The target is a bacterial helix-turn-helix domain-containing protein.

Target sequence: MEIDKIIADNLKRIREQKNLSLSQLSEKTGLSKVMLSQLEKGGSNPTINNIWKIANALDISYTALLDSTGSSAAVIERAQLSPQSSEDGHYRVLCYYASSAERSFEWFQMELDANCGYISVGHRSRALEYLIVQSGVLQIETHGQRYILRSGDAISFQASEPHIYSNLGETIVLANIINYYPV

Starting binder sequence: GMRDLLFSVTYNLEVLAAQLRKRGGPQNFRDAEFLEKVAKKAHDRAFGKGSVDDLVRKAKKAAKVLKRRAKDFPVARKALRLVREYLREEAGR

Predicted structure:
Amino acid sequence: MEIDKIIADNLKRIREQKNLSLSQLSEKTGLSKVMLSQLEKGGSNPTINNIWKIANALDISYTALLDSTGSSAAVIERAQLSPQSSEDGHYRVLCYYASSAERSFEWFQMELDANCGYISVGHRSRALEYLIVQSGVLQIETHGQRYILRSGDAISFQASEPHIYSNLGETIVLANIINYYPV
Amino acid sequence: GMRDLLFSVTYNLEVLAAQLRKRGGPQNFRDAEFLEKVAKKAHDRAFGKGSVDDLVRKAKKAAKVLKRRAKDFPVARKALRLVREYLREEAGR
Repeated sequence: MEIDKIIADNLKRIREQKNLSLSQLSEKTGLSKVMLSQLEKGGSNPTINNIWKIANALDISYTALLDSTGSSAAVIERAQLSPQSSEDGHYRVLCYYASSAERSFEWFQMELDANCGYISVGHRSRALEYLIVQSGVLQIETHGQRYILRSGDAISFQASEPHIYSNLGETIVLANIINYYPV
Repeated sequence: GMRDLLFSVTYNLEVLAAQLRKRGGPQNFRDAEFLEKVAKKAHDRAFGKGSVDDLVRKAKKAAKVLKRRAKDFPVARKALRLVREYLREEAGR
């Protein structure tokens, strides 16, 4: 993919994500609206200095405009992931997406073996956990209450406090977890 | 039932341990670490794992810690009631 198209796609995506018009971005960068429009169409190759002006105005890194991974779909193959396990090995998580400066959430698939539990001591920040059960029956204890979730059920809760997962059934529990870290 | 009681013991010990760690200081960290170990044993017992005798010994020690902490931490009073109930139920077997 040519650098002009990468910059064009990233610029349009990030500008719209930040709810800025071309006119507003023109004011913030000091670059003409015509020039910015041409950049978003892939019609020009900006100078290094112009890329810096745009990155500074958008409050992003210089390389965020050059990153080609944000312009296309990417498959994450489960077989390439390395699970993290509890000490007894019965609770495992596979990280599909790690949190980062550009991603305020992380996404795990959790596995919990039959007749096993896992005590989470909680996260240090104001994390919000969103969990949906793919298969099995999961008990979650949080905020002094116990909840039973079956396949397809979901829950959200503040994960900064202790929460406890229990599988009282005879089959493995599979669930997806998104931990969102509000700014 | 006994399983539900063990789950409640586990949860309330973990909440107290988290509150102790938030307050900080070496004694609070030592008590939190001990209570977390007891909570793990109680949780394992809810699944039929681990030693009943070991949990009973640890629960008796935990009750002493919980009694000391009950003035300052409401969850310690709740945990103490639950631990004492567990000990009574095990003694009646």

All structures and binding outcomes described here are computational estimates, and none has been measured.

## Mutant 1: R3Y

R3Y is predicted to be severely damaging relative to the starting design, the first baseline. Binder R3, in helix 1, rests against target L168, whereas the mutant cannot be placed reliably on the target. A rigid aromatic ring may fit poorly here, but that single contact does not explain so large an effect.

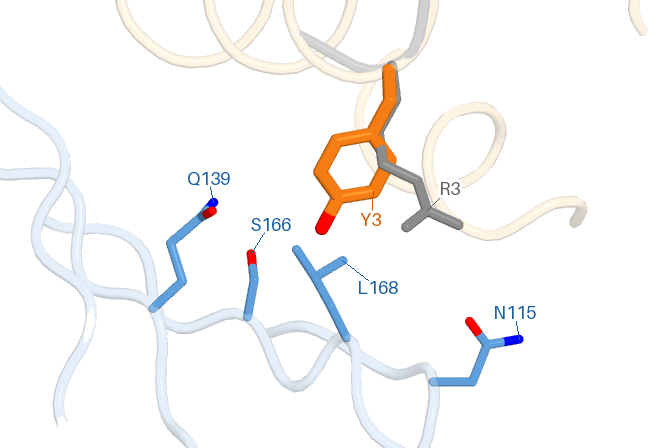
R3Y overlaid on the baseline pose near target S166 and L168, with the old side chain in gray, the new one in orange and target residues in blue. Dashes in these pictures mark polar contacts in a single prediction; some don't hold up in repeat predictions, and the text doesn't count them.

## Mutant 2: E14K+K49P

Predicted affinity is far lower for E14K+K49P, and no dependable complex emerges. In the baseline, binder E14 lies against target I119 and P162, and binder loop residue K49 hydrogen-bonds to the backbone of target N115. Either the charge reversal or the loop-stiffening proline could be responsible.

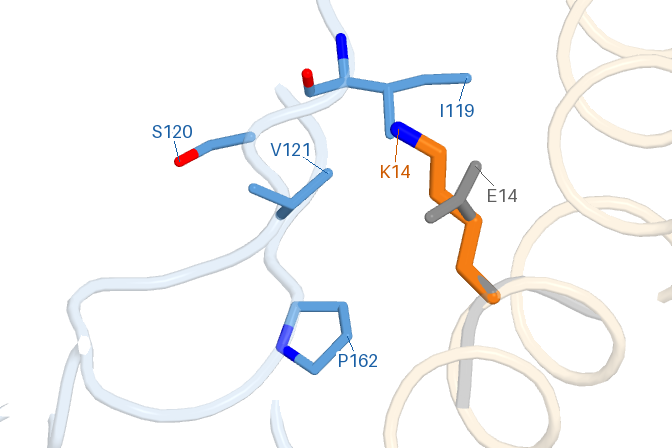
E14K overlaid on the baseline pose beside target I119 and P162.

## Mutant 3: F47L+K49R

F47L+K49R is computed to be favorable and becomes the baseline. In binder helix 2, L47 keeps the contacts with target N115 and C116 but gives up those with G117, S166 and L168, along with a backbone hydrogen bond to N115. Binder R49 only grazes the target, losing the lysine's hydrogen bond. Elsewhere, binder R3 and Y11 loosen from target L168 and T142, respectively, while binder K40 gains a salt bridge to target D88. A slight reseating that permits this bridge may outweigh the losses.

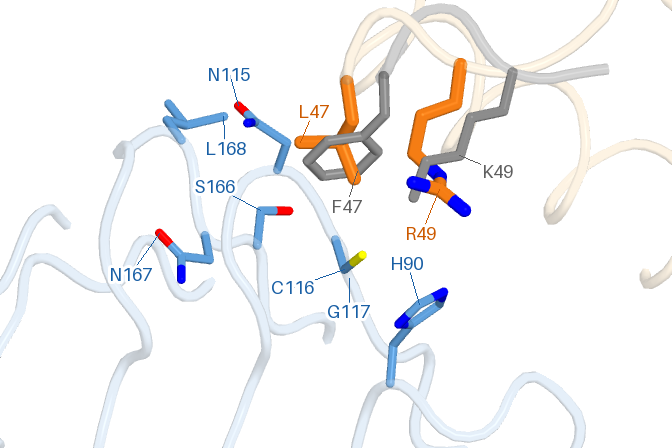
F47L+K49R with target H90, N115, C116, G117, S166 and L168.

## Mutant 4: R3I+A39S+L47P

The combination R3I+A39S+L47P is predicted to be highly damaging, leaving the binding mode uncertain. Binder R3 and A39 have only marginal contact with the target in the baseline, while L47 sits on target N115 and C116. Proline disrupts helical hydrogen bonding, making L47P a plausible, though unisolated, cause.

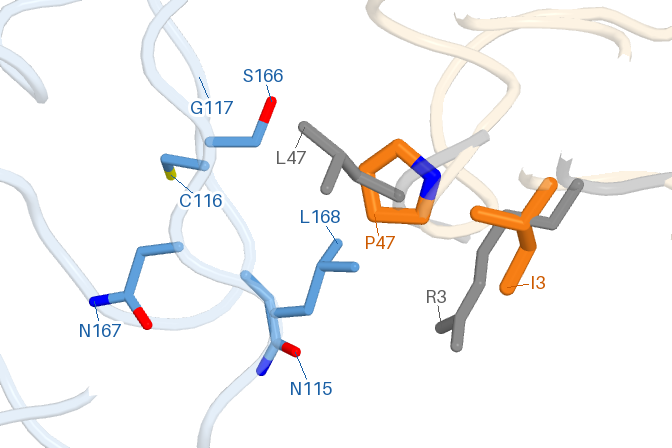
L47P and R3I with target N115, C116, S166 and L168.

## Mutant 5: D4S+E14D

With D4S+E14D, predicted affinity is much lower and no reliable pose is found. Serine cannot maintain the salt bridge from binder D4 to target R146. Aspartate at binder position 14 shortens the nonpolar stem available to target I119 and P162 and favors helices less than glutamate does. Both could contribute.

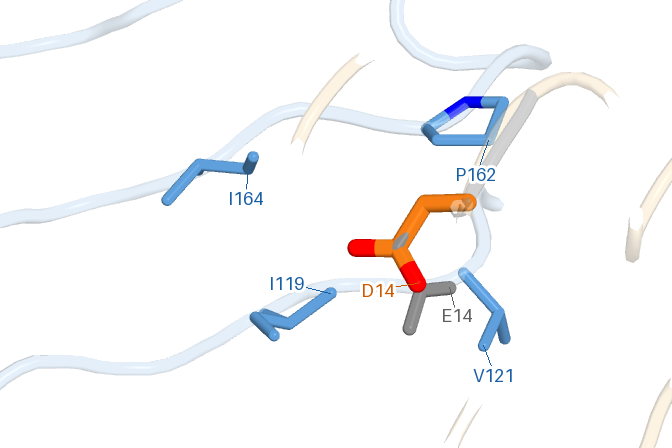
E14D overlaid on the baseline pose near target I119, V121 and P162.

## Mutant 6: D4E+L47N

D4E+L47N is computed to be strongly unfavorable, with no well-defined complex. Glutamate preserves the charge that pairs binder position 4 with target R146 but changes its reach. Asparagine puts a polar, weakly helix-forming residue where leucine meets target N115 and C116. The two effects cannot be separated.

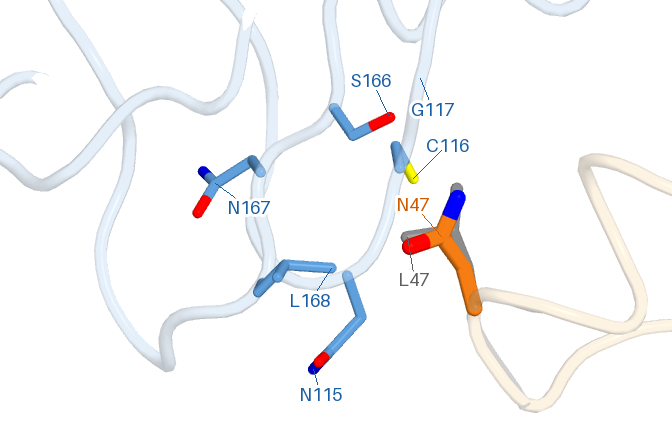
L47N overlaid on the baseline pose near target N115, C116 and S166.

## Mutant 7: S8T+F34L+H43L

S8T+F34L+H43L is predicted to be advantageous, and all three substitutions enter the baseline. Binder T8 retains the hydrogen bond to target R146, and position 34 has no persistent target contact before or after. Binder L43 loses the histidine's hydrogen bond to target S166 but adds Y118 to its contacts with G117, I119 and I164. Binder L47 now reaches target S166, although binder D44 approaches the like-charged target D88. Leucine plausibly suits the two target isoleucines, but its contribution is not isolated.

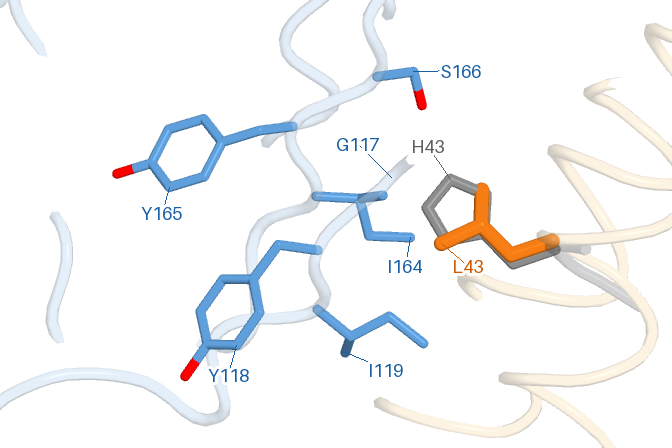
H43L with target G117, Y118, I119, I164 and S166.

## Mutant 8: E14F+A39V

Predicted affinity is lower for E14F+A39V. Binder F14 adds target S120 and V121 to the existing contacts with I119 and P162, and binder V39 engages I119 more fully than alanine does. However, binder T10 loses target I119 and I164, and binder A18 loses target P162. The extra bulk may prop helix 1 away from the surface.

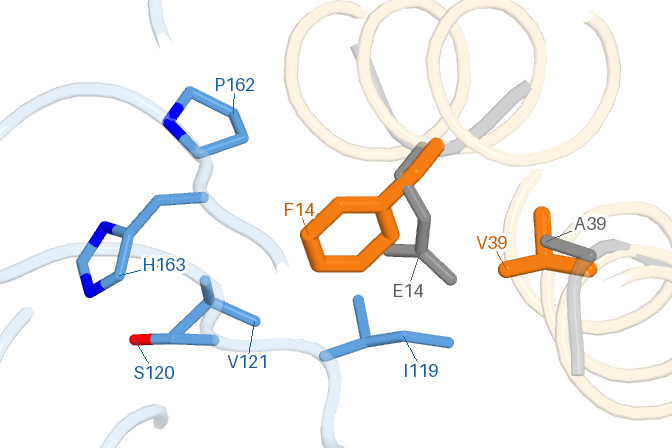
E14F+A39V near target I119, S120, V121 and P162, with the baseline binder overlaid on the new pose.

## Mutant 9: Y11H+L47Y

Y11H+L47Y is predicted to be very damaging, and its placement on the target is unresolved. Binder Y11 contacts target E141, H143, G144 and I164 and hydrogen-bonds to the backbone of H143 and G144. The shorter histidine may not reach that loop, while tyrosine at binder position 47 may crowd target N115, C116 and S166.

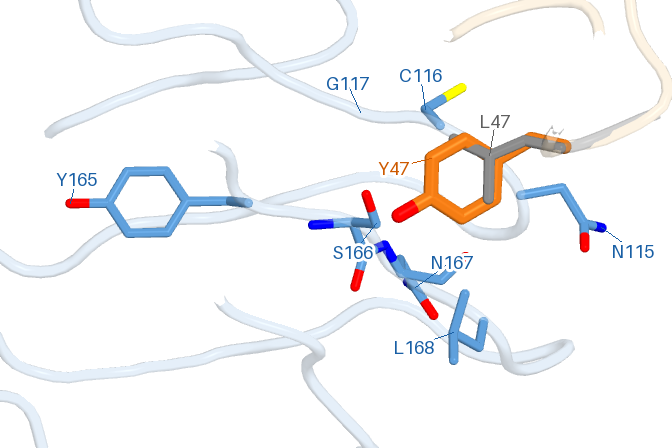
L47Y overlaid on the baseline pose near target N115, C116 and S166.

## Mutant 10: T8F+Y11K

For T8F+Y11K, the computed effect is highly unfavorable, and no trustworthy pose results. Phenylalanine cannot supply the hydrogen bond from binder T8 to target R146, and lysine lacks the ring and hydroxyl that binder Y11 presents to the target's H143–G144 loop. Two neighboring polar anchors are probably lost together.

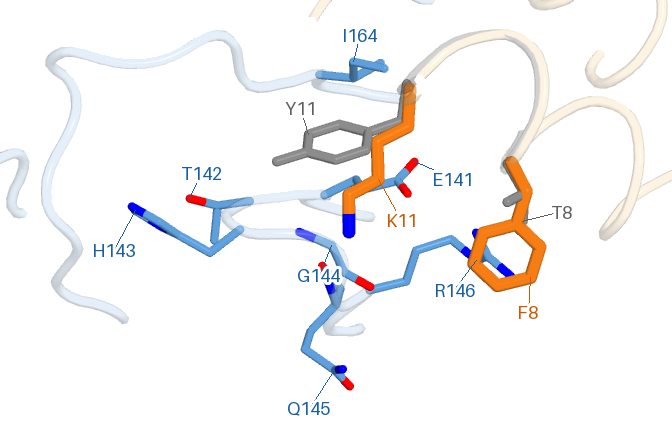
Y11K and T8F overlaid on the baseline pose near target E141, H143, G144 and R146.

## Mutant 11: Y11S+A39I+L47V

Predicted affinity is far lower with Y11S+A39I+L47V, which has no convincing docked arrangement. Serine keeps a hydroxyl at binder position 11 but is probably too short to reach target H143 and G144. The other substitutions put β-branched residues in helix 2, beside target I119 and N115–C116, and may also contribute.

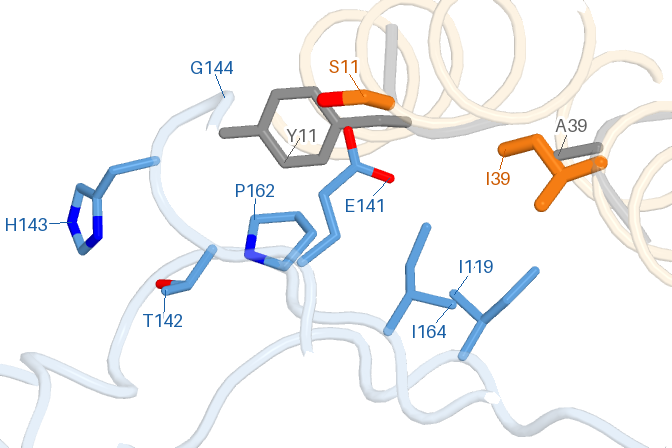
Y11S and A39I overlaid on the baseline pose near target I119, H143, G144 and I164.

## Mutant 12: E14A

E14A is computed to be favorable and is carried into the baseline. Binder A14 only brushes target I119 and P162, which glutamate contacts more fully, and binder F7 loses target L168. The gain therefore does not appear to come from added contact. Alanine may help by removing a charge from a nonpolar patch and stabilizing helix 1 without adding bulk.

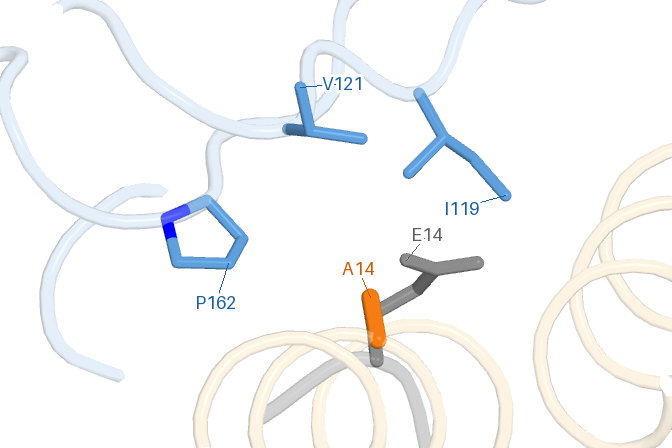
E14A with target I119, V121 and P162.

## Mutant 13: R3Q

R3Q is predicted to be tolerated, with no clear gain, so the baseline keeps arginine. Both side chains only skim target L168, and binder F7 regains its contact with that residue. Positive charge appears dispensable at binder position 3.

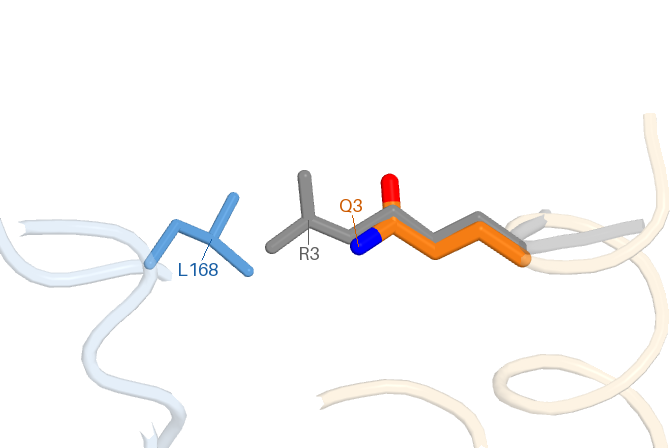
R3Q beside target L168.

## Mutant 14: Y11K+R49V

Y11K+R49V is predicted to be severely damaging. Binder K11 forms salt bridges with target E141 and E161 and a hydrogen bond to the P162 backbone, but abandons H143, G144 and I164. Binder V49 loses target C116 and only grazes N115. The contact of binder F7 with target Q139 and the hydrogen bond of binder T8 to target R146 also disappear. The new salt bridges do not compensate for these combined losses.

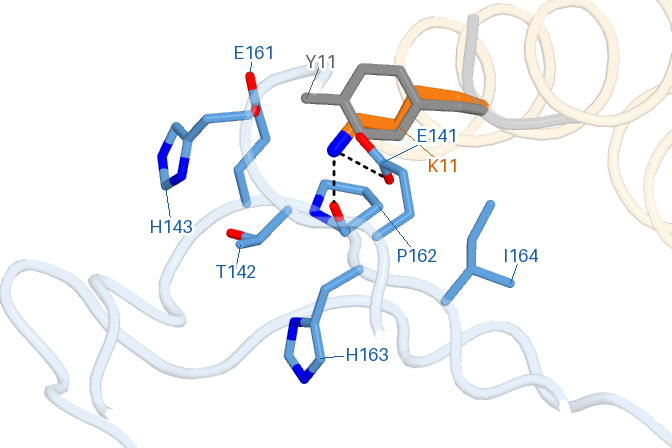
Y11K with target E141, H143, E161, P162 and I164.

## Mutant 15: F7Y+A18V+L43S

Computed affinity is much lower for F7Y+A18V+L43S. Binder Y7 keeps the contacts with target Q139 and R146, and binder V18 adds target V121 to P162. Binder S43, however, loses target Y118 and I164 and scarcely reaches G117 and I119, while binder K40 loses a hydrogen bond to the G117 backbone. Underfilling at position 43 is the likeliest explanation, though it is not tested alone.

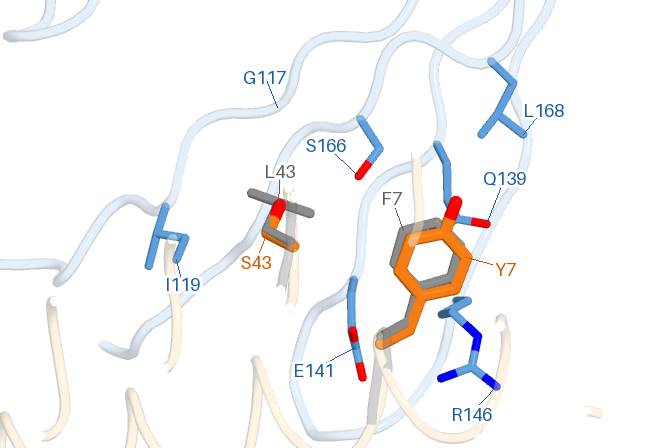
F7Y and L43S with target G117, I119, Q139 and R146.

## Mutant 16: R3N

Predicted affinity is essentially unchanged by R3N, and the baseline stands. Binder N3 lacks even the arginine's faint contact with target L168, which suggests that this contact contributes little.

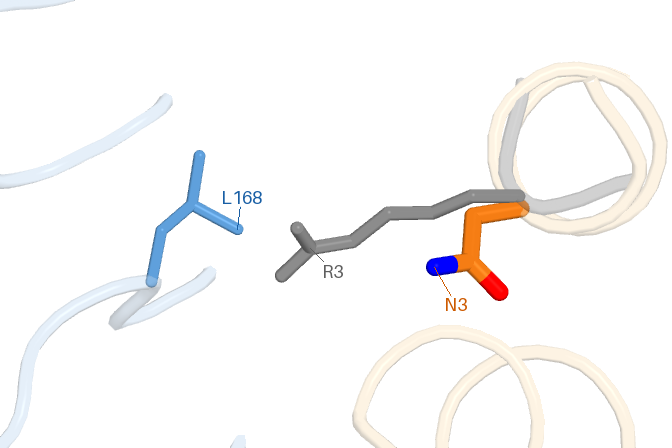
R3N near target L168.

## Final design and target preferences

The best design is mutant 12, which carries S8T+E14A+F34L+H43L+F47L+K49R. Its predicted affinity is far higher than that of the starting design, and its interface is modelled with confidence.

Final binder sequence: GMRDLLFTVTYNLAVLAAQLRKRGGPQNFRDAELLEKVAKKALDRALGRGSVDDLVRKAKKAAKVLKRRAKDFPVARKALRLVREYLREEAGR

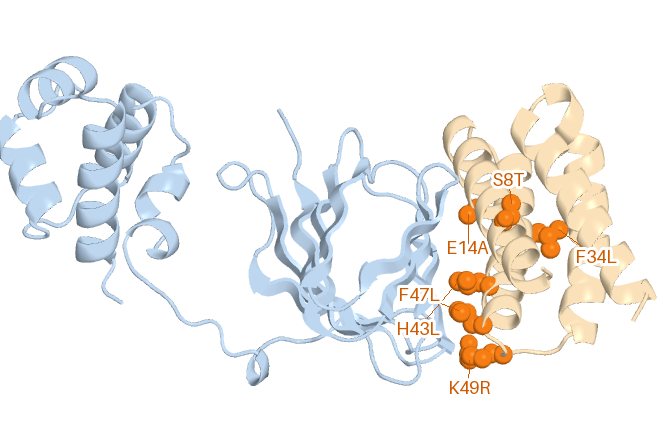
The final complex, with the target in pale blue, the binder in pale orange and side chains that differ from the start as orange spheres.

The predictions favor two helices lying across the target's strands and adjoining loops. On binder helix 1, they favor tyrosine at position 11, resting on target E141 and I164 and hydrogen-bonding to the H143–G144 backbone. Every mutant replacing it is predicted to be far worse, though each carries other substitutions. Target R146 is met by an acid at binder position 4, an aromatic ring at 7 and a small hydroxyl residue at 8. Small residues at binder positions 10, 14 and 18 suit the nonpolar surface of target I119, I164 and P162, and alanine at 14 is the only gain traced to a single substitution.

On binder helix 2, the favored pattern is leucine at 43 over target G117–I119 and I164, leucine at 47 against N115, C116 and S166, and lysine at 40 paired with target D88. Binder R49, in the following loop, rests on target C116. Peripheral binder position 3 accepts arginine, glutamine or asparagine.

The predictions argue against tyrosine at binder position 3. Less conclusively, because the substitutions come in combination, they disfavor bulk or charge at 14, serine at 43, and proline, asparagine, tyrosine or valine at 47. Extra contacts or salt bridges bring no predicted benefit when they come at the expense of the existing fit of helix 1.